Researcher: The target is thioredoxin from Mycoplasmopsis felifaucium: MKLLPWKDVERFIKHSENNKDVFFVFFTVENNQICKIMKRIMYSVENKYKDRQDILFYEVNAIESGLYMQPGTEYQLLEVPTFCVIQNKKIKYLGHNFYPEEILVDWIDEVCE

The starting antibody Fv, numbered sequentially along each chain, is: VH: EVQLVESGGGLIQPGGSLRLSCAASGLTLSSDGMSWVRQAPGKGLEWVSVIFTGGQTYYADSVKGRFTISRDNSKNTLYLQMNSLRAEDTAVYYCARILLPLESWGQGTLVTVSS VL: DIQMTQSPSSLSASVGDRVTITCQASQDILNLLNWYQQKPGKAPKLLIYDLSSLQTGVPSRFSGSGSGTDFTFTISSLQPEDIATYYCQQLRSLPLTFGQGTRLEIK

Structure prediction before any mutation:
């Protein structure tokens, strides 16, 4: 999973020409134990979709994004890690802290039909 | 200080219904996943149900279709609605945060299903 | 479902002994393993999360190790207050299954 600046990931989402593309954005901070735990799960989730070019996984540093601890944003980054599944420029699923692999897979499969 | 307090246990006949409550203080229930875990007398721990931060719910096969986990964020309270109770549902029921370094457990509430 | 098998089911040891409890998963759990202590009449208490990380306030005599499917919980020097039942739990997939428990007593 590529760690990219939020401005780049946001640009990819906003300028996507295929409205069926799925963006899975994983917001983290450094040296956070829950983020370390969830990174192992996210690696396994990403690997399940390694043959899909229409499902894109990005890690974003929450502090560098400027969204961390900012109430009133649509990403709700008052907690880390935060998981966003985005399709057609809309957040379809949003969650925080701990999720097992099969839940995250279910989120992706549901938006892929 | 985080505190989880279960209530609503008691003696019930087979086929009956009970609703367990878990009142939380010192934490916001919607900020983390919450589970019910049970322990039959003299037996080990059995995971029963979970509700995640996004509201998704899951159940052990032994209770699926009979039990419903929910939460009321305005009351900061987790619930377990138990229907069609069976003798094998007899246990102490604990509410707990899922797994994370801040995990907390309630004291438990006893449910006895007996004729 | 991922099955968690603990060994032994019970053991007795003397104060100062090294105590080892094992837990075997039926499949790889990405090292997503917790260890709990439960004293008689009390709720379980998290000791170790994520294989080997000590929960806040847990004495350093407790440790966890292992990988893949084979995991070990160790008390380096048993103390009288360590009388309890110990459980492992996997957190890779639902249901979030526990081992059957290991009852530890002092000789």

Modeller: Every structure and outcome here is a computed prediction, with no laboratory measurement behind it.

Researcher: True or false: light D50V, in CDR-L2, would outperform the starting design in binding the target.

Modeller: False, it is predicted to underperform. Light Asp50 rests against target Ile37 and forms a salt bridge with target Arg40. Valine keeps only the nonpolar contact, and the backbone hydrogen bond from light Leu30 to that arginine also disappears. The charge pairing probably matters.

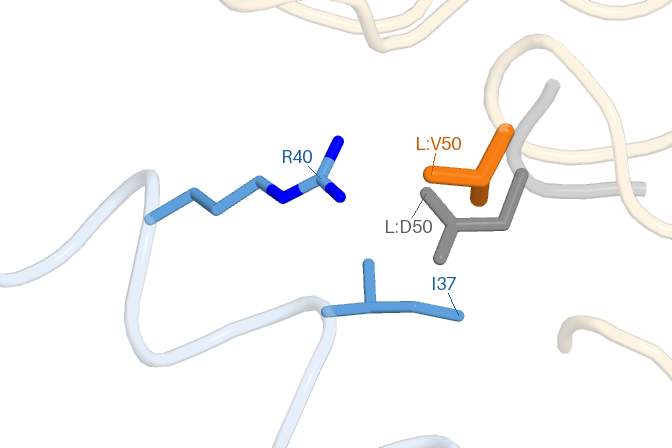
Light D50V beside target Ile37 and Arg40, with the old side chain gray, the new one orange and target residues blue. Only one of the repeated predictions is pictured each time, with dashes for its possible hydrogen bonds; some don't hold up in repeat predictions, and the text doesn't count them.

Researcher: Heavy Y58I with light L30E would impair recognition. True?

Modeller: Not true; predicted recognition stays steady, and neither is kept. In CDR-H2, isoleucine meets target Ile103 as tyrosine does. In CDR-L1, glutamate only grazes target Arg40, losing the backbone hydrogen bond, while light Ser93 gains a bond to target Glu102.

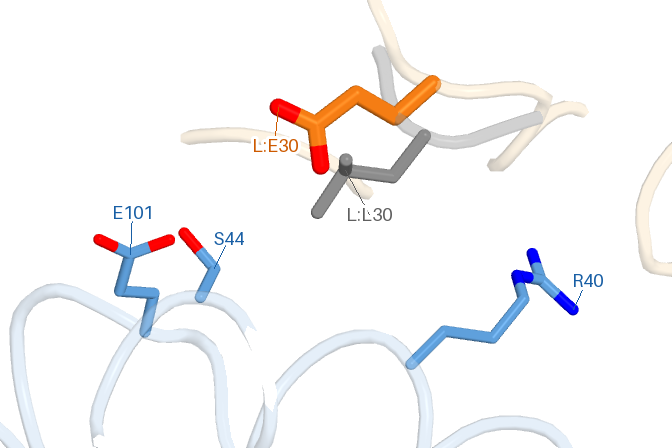
Light L30E with target Arg40, Ser44 and Glu101.

Researcher: Is heavy L99I, in CDR-H3, expected to enhance or reduce affinity?

Modeller: It is expected to do neither, so leucine stays. Its contact with target Phe98 gives way to a faint touch on target Ile34, while heavy Thr53 settles against target His96.

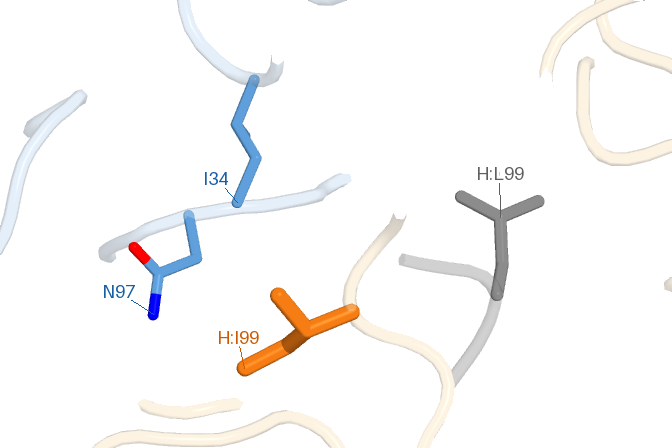
Heavy L99I near target Ile34 and Asn97, with the old binder laid onto the new pose.

Researcher: Is binding diminished by heavy P101E?

Modeller: No, it is modelled as about the same, and proline stays. This CDR-H3 position trades contact with target Ile34 for neighbouring Gln33, and the new charge finds no salt bridge.

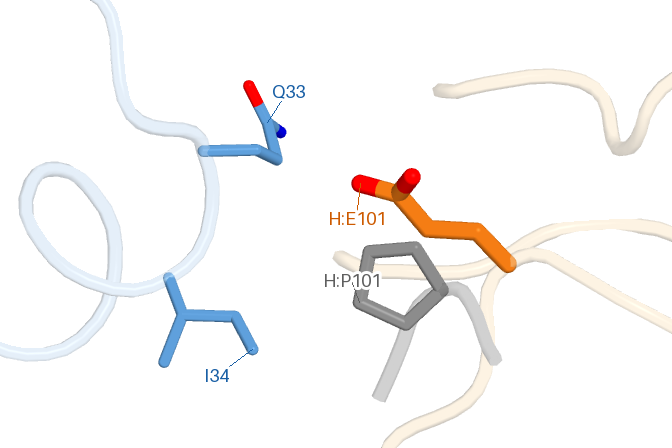
Heavy P101E with target Gln33 and Ile34.

Researcher: What's light D50L likely to do to binding?

Modeller: Diminish it, by prediction. Like valine, leucine reaches target Ile37 but cannot pair with target Arg40, and light Leu30 again loses its backbone bond. A larger hydrophobic group seems no substitute for aspartate, which stays.

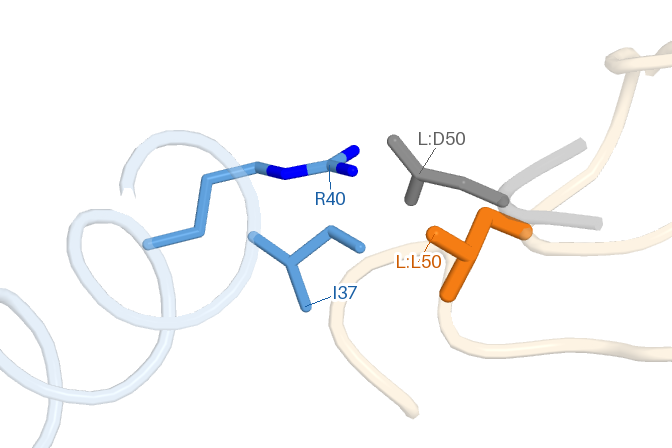
Light D50L with target Ile37 and Arg40.

Researcher: What consequence does light L30D have for binding?

Modeller: Essentially none is predicted, so it is set aside. Aspartate preserves leucine's hydrogen bond to target Arg40, which uses the backbone, and adds no salt bridge.

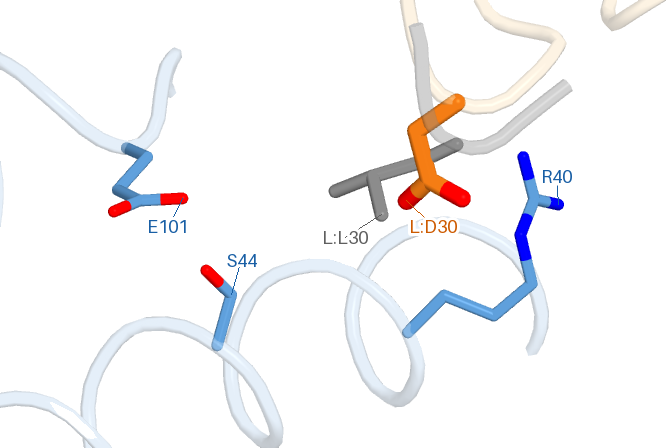
Light L30D with target Arg40, Ser44 and Glu101.

Researcher: True or false: light L96Y would outperform the starting design.

Modeller: True, it is predicted to bind better, and it becomes the working design. Leucine at this CDR-L3 position has no consistent target contact, whereas tyrosine brushes target Phe98 and Pro100. Light Leu94 loses contact with target Ile103. An aromatic ring may suit this nonpolar patch, though such faint contacts explain the gain only partly.

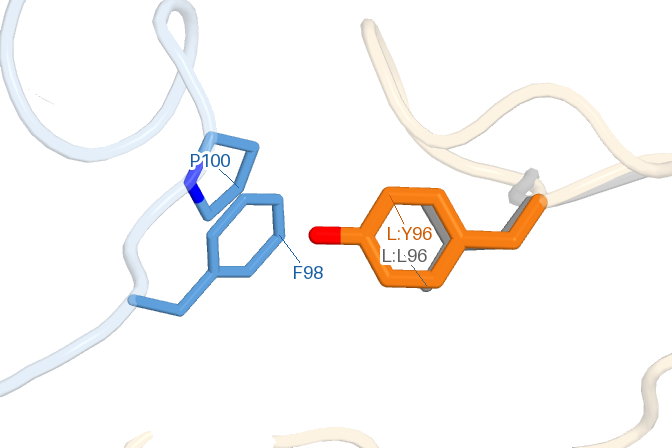
Light L96Y with target Phe98 and Pro100.

Researcher: Heavy G54W, in CDR-H2, would impair recognition. True?

Modeller: True, predicted recognition is impaired, so glycine stays. Tryptophan lies against target Gln76, Leu94, Gly95 and His96, but glycine's backbone hydrogen bond to target Tyr99 is lost. The loop may need glycine's small size or flexibility to place that bond.

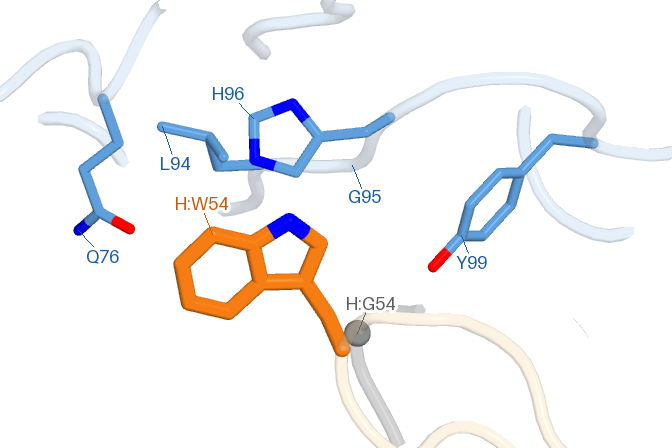
Heavy G54W with target Gln76, Leu94, Gly95, His96 and Tyr99.

Researcher: Is heavy Q56M, in the same loop, expected to enhance or reduce affinity?

Modeller: It is expected to reduce it, and is dropped. Glutamine touches and hydrogen-bonds to target Tyr99, while methionine leans on target Trp107 instead. Losing the polar contact probably costs, even though heavy Thr53 gains a bond to that tyrosine and light Leu94 regains target Ile103.

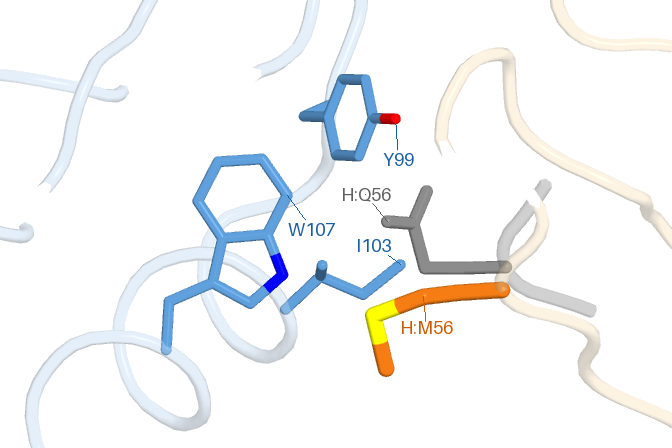
Heavy Q56M with target Tyr99, Ile103 and Trp107.

Researcher: Is binding diminished by heavy Q56V together with light S93H?

Modeller: No, computed binding holds level, and neither is kept. Valine gives up target Tyr99 for contact with target Ile103. In CDR-L3, histidine presses against and hydrogen-bonds to target Glu102, which serine scarcely reaches. A gain may offset a loss, but the pair cannot establish that.

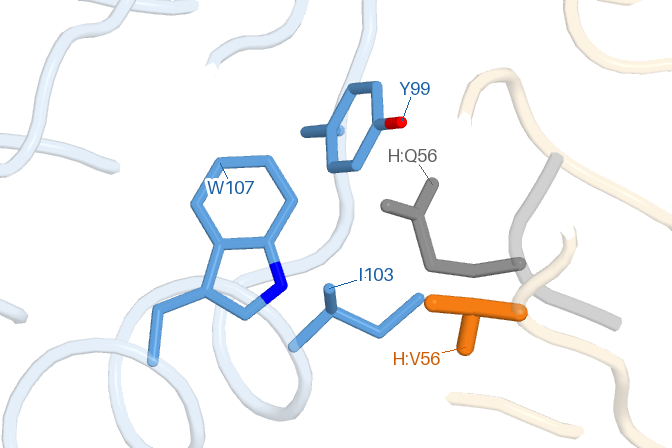
Heavy Q56V with target Tyr99, Ile103 and Trp107.

Researcher: What are heavy S31R and heavy Y58R together likely to do?

Modeller: Enhance binding, the prediction says, and both join the working design. In CDR-H1, Arg31 keeps serine's backbone bond to target Asn97 and adds a salt bridge to target Glu79. Heavy Tyr58 has no stable contact at this stage, whereas arginine reaches target Ile103 and pairs with target Asp106. Heavy Gln56 also gains contact with target Ile103 and Trp107. Matching the target's acidic groups plausibly helps, though neither change can be credited alone.

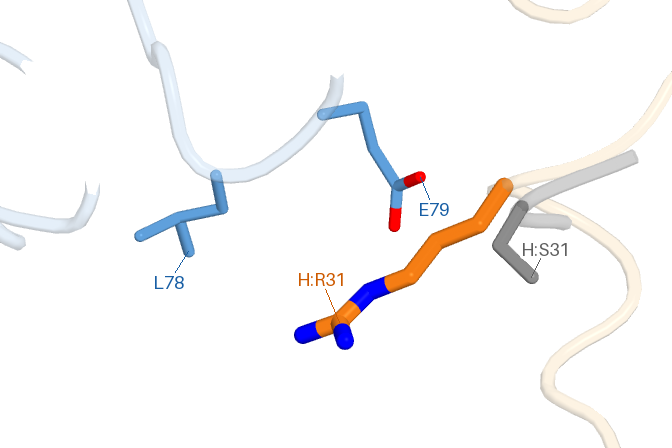
Heavy S31R with target Leu78 and Glu79.

Researcher: What consequence does heavy F52W, in CDR-H2, have?

Modeller: Predicted binding becomes weaker, so phenylalanine stays. Both rings cover target Tyr99, Pro100 and Ile103. With tryptophan, heavy Ile98 gains contact with target Phe98, but heavy Thr53 loses its hold on target His96, and heavy Gln56 its bond to target Tyr99. The bulkier ring probably disturbs its neighbours.

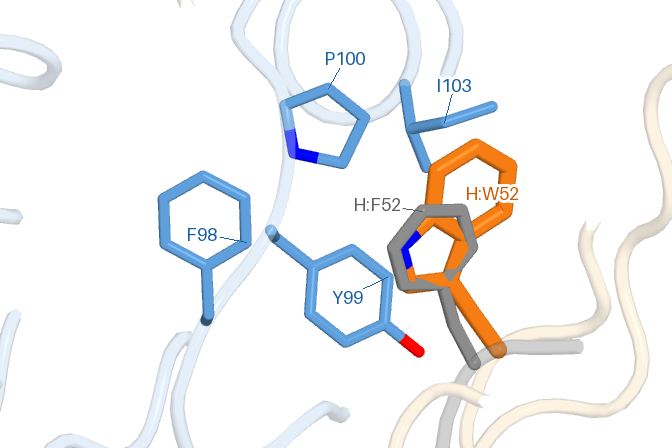
Heavy F52W with target Phe98, Tyr99, Pro100 and Ile103.

Researcher: True or false: light L91A, in CDR-L3, would outperform the working design.

Modeller: False, it is predicted to underperform, and is dropped. Either residue only skims target Phe98, but with alanine, heavy Gln56, Leu100 and Pro101 lose contact with target Ile103, Ile37 and Gln33 respectively. Leucine may support the surrounding loops.

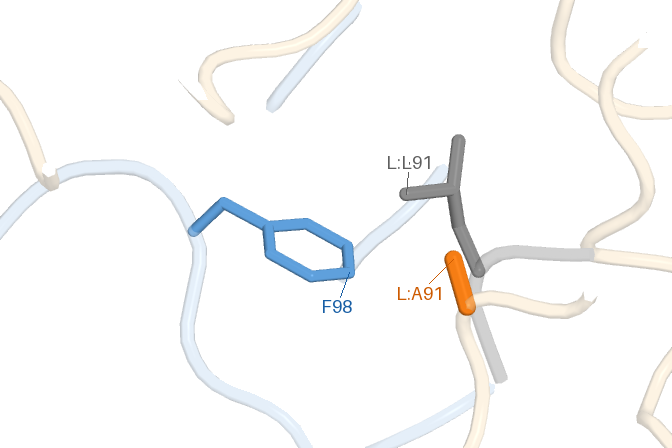
Light L91A with target Phe98.

Researcher: Heavy Q56E would impair recognition. True?

Modeller: Not true; recognition is predicted to improve, and the working design takes the change. Glutamate retains glutamine's contacts with target Tyr99, Ile103 and Trp107, including the bond to the tyrosine, and adds a hydrogen bond to the tryptophan. A similarly shaped side chain with two accepting oxygens seems well matched to these donors.

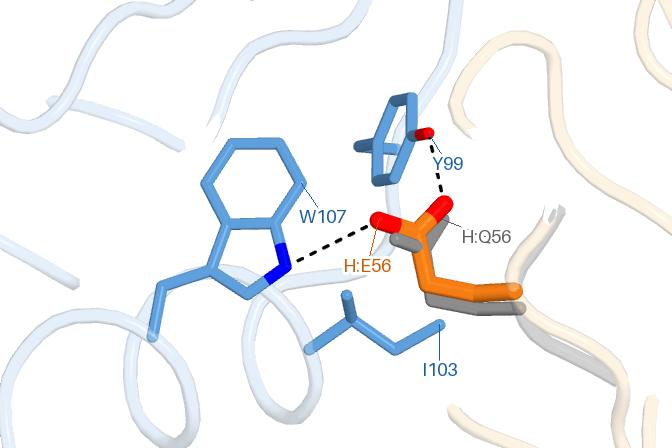
Heavy Q56E with target Tyr99, Ile103 and Trp107.

Researcher: Is light Y96R expected to enhance or reduce affinity?

Modeller: It is expected to reduce it greatly, so tyrosine stays. Arginine sits against target Phe98, where tyrosine lightly touches both that ring and target Pro100. The contacts alone don't explain so large a drop; an unpaired charge in nonpolar surroundings may be responsible.

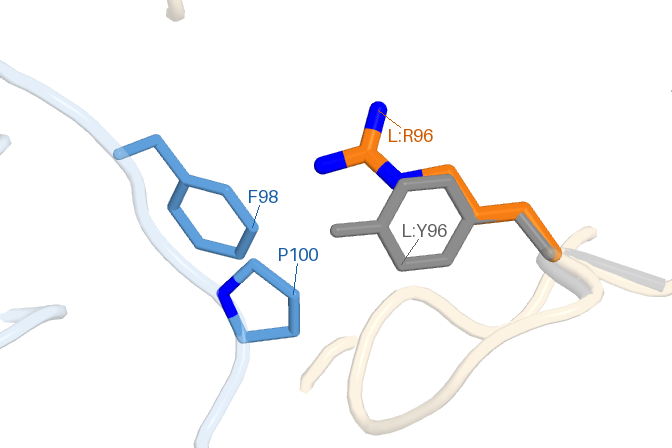
Light Y96R with target Phe98 and Pro100.

Researcher: Is binding diminished by heavy D32N with heavy L99Y?

Modeller: No, it is modelled as about equal, and neither is kept. In CDR-H1, asparagine grazes target Asn97 just as aspartate does. Heavy Tyr99 retains leucine's contact with target Asn97 and exchanges target Ile34 for Phe98, apparently an even trade.

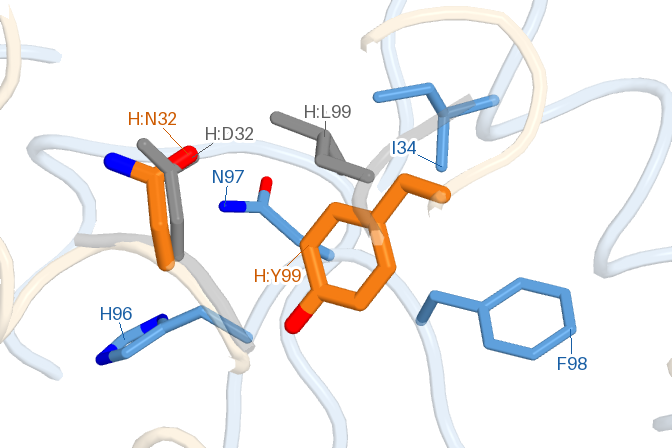
Heavy L99Y and D32N with target Ile34, His96, Asn97 and Phe98.

Researcher: What consequence do light D50G and light R92V have together?

Modeller: Predicted binding becomes weaker, and both are dropped. Glycine gives up target Ile37 and the salt bridge to target Arg40, bonding to that arginine through its backbone instead. In CDR-L3, valine loses the salt bridge to target Glu101 and only brushes that stretch. New contacts from light Asn31 and Leu32 to target Arg40 don't make up the difference. The lost charge pairs probably matter, but the share due to light R92V is unknown.

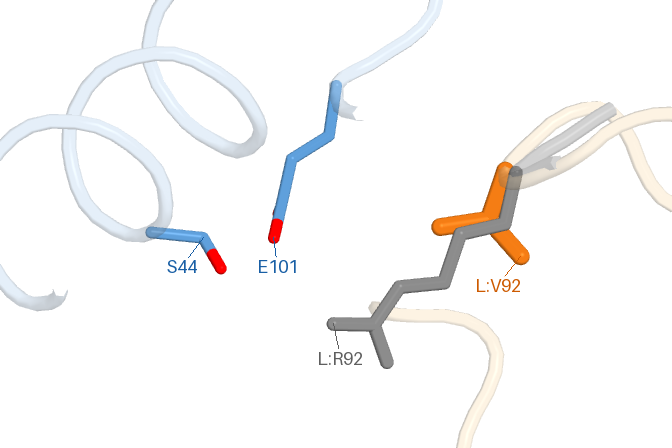
Light R92V with target Ser44 and Glu101.

Researcher: Which design is best overall?

Modeller: The one carrying light L96Y and heavy S31R, Q56E and Y58R, predicted to bind far better than the start, with a confidently modelled interface: VH: EVQLVESGGGLIQPGGSLRLSCAASGLTLSRDGMSWVRQAPGKGLEWVSVIFTGGETRYADSVKGRFTISRDNSKNTLYLQMNSLRAEDTAVYYCARILLPLESWGQGTLVTVSS VL: DIQMTQSPSSLSASVGDRVTITCQASQDILNLLNWYQQKPGKAPKLLIYDLSSLQTGVPSRFSGSGSGTDFTFTISSLQPEDIATYYCQQLRSLPYTFGQGTRLEIK

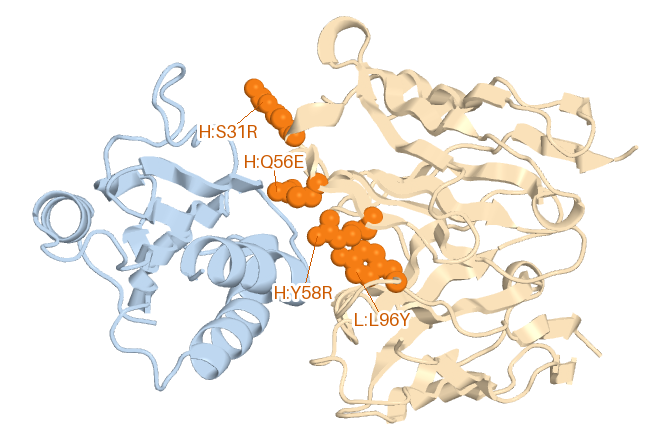
The whole final complex, with the target pale blue, the binder pale orange and side chains that differ from the start as orange spheres.

Researcher: What does this target want from a binder?

Modeller: The predictions favor a nonpolar centre with matched polar groups around it. Heavy Phe52 covers target Tyr99, Pro100 and Ile103, while light Leu91 and Tyr96 sit by target Phe98. Heavy Thr53 and Gly54 hydrogen-bond to target His96 and Tyr99 respectively, and heavy Glu56 accepts bonds from target Tyr99 and Trp107.

They also favor aspartate at light 50, facing target Arg40, and arginines at heavy 31 and 58, judged as a pair, facing target Glu79 and Asp106. Light Arg92 pairs with target Glu101, though its own contribution is untested. Light 30 and heavy 99 and 101 tolerate the changes tried without benefiting.

The predictions argue against removing the acid at light 50, putting tryptophan at heavy 52 or 54, using methionine at heavy 56, trimming light 91 to alanine and, above all, placing arginine at light 96.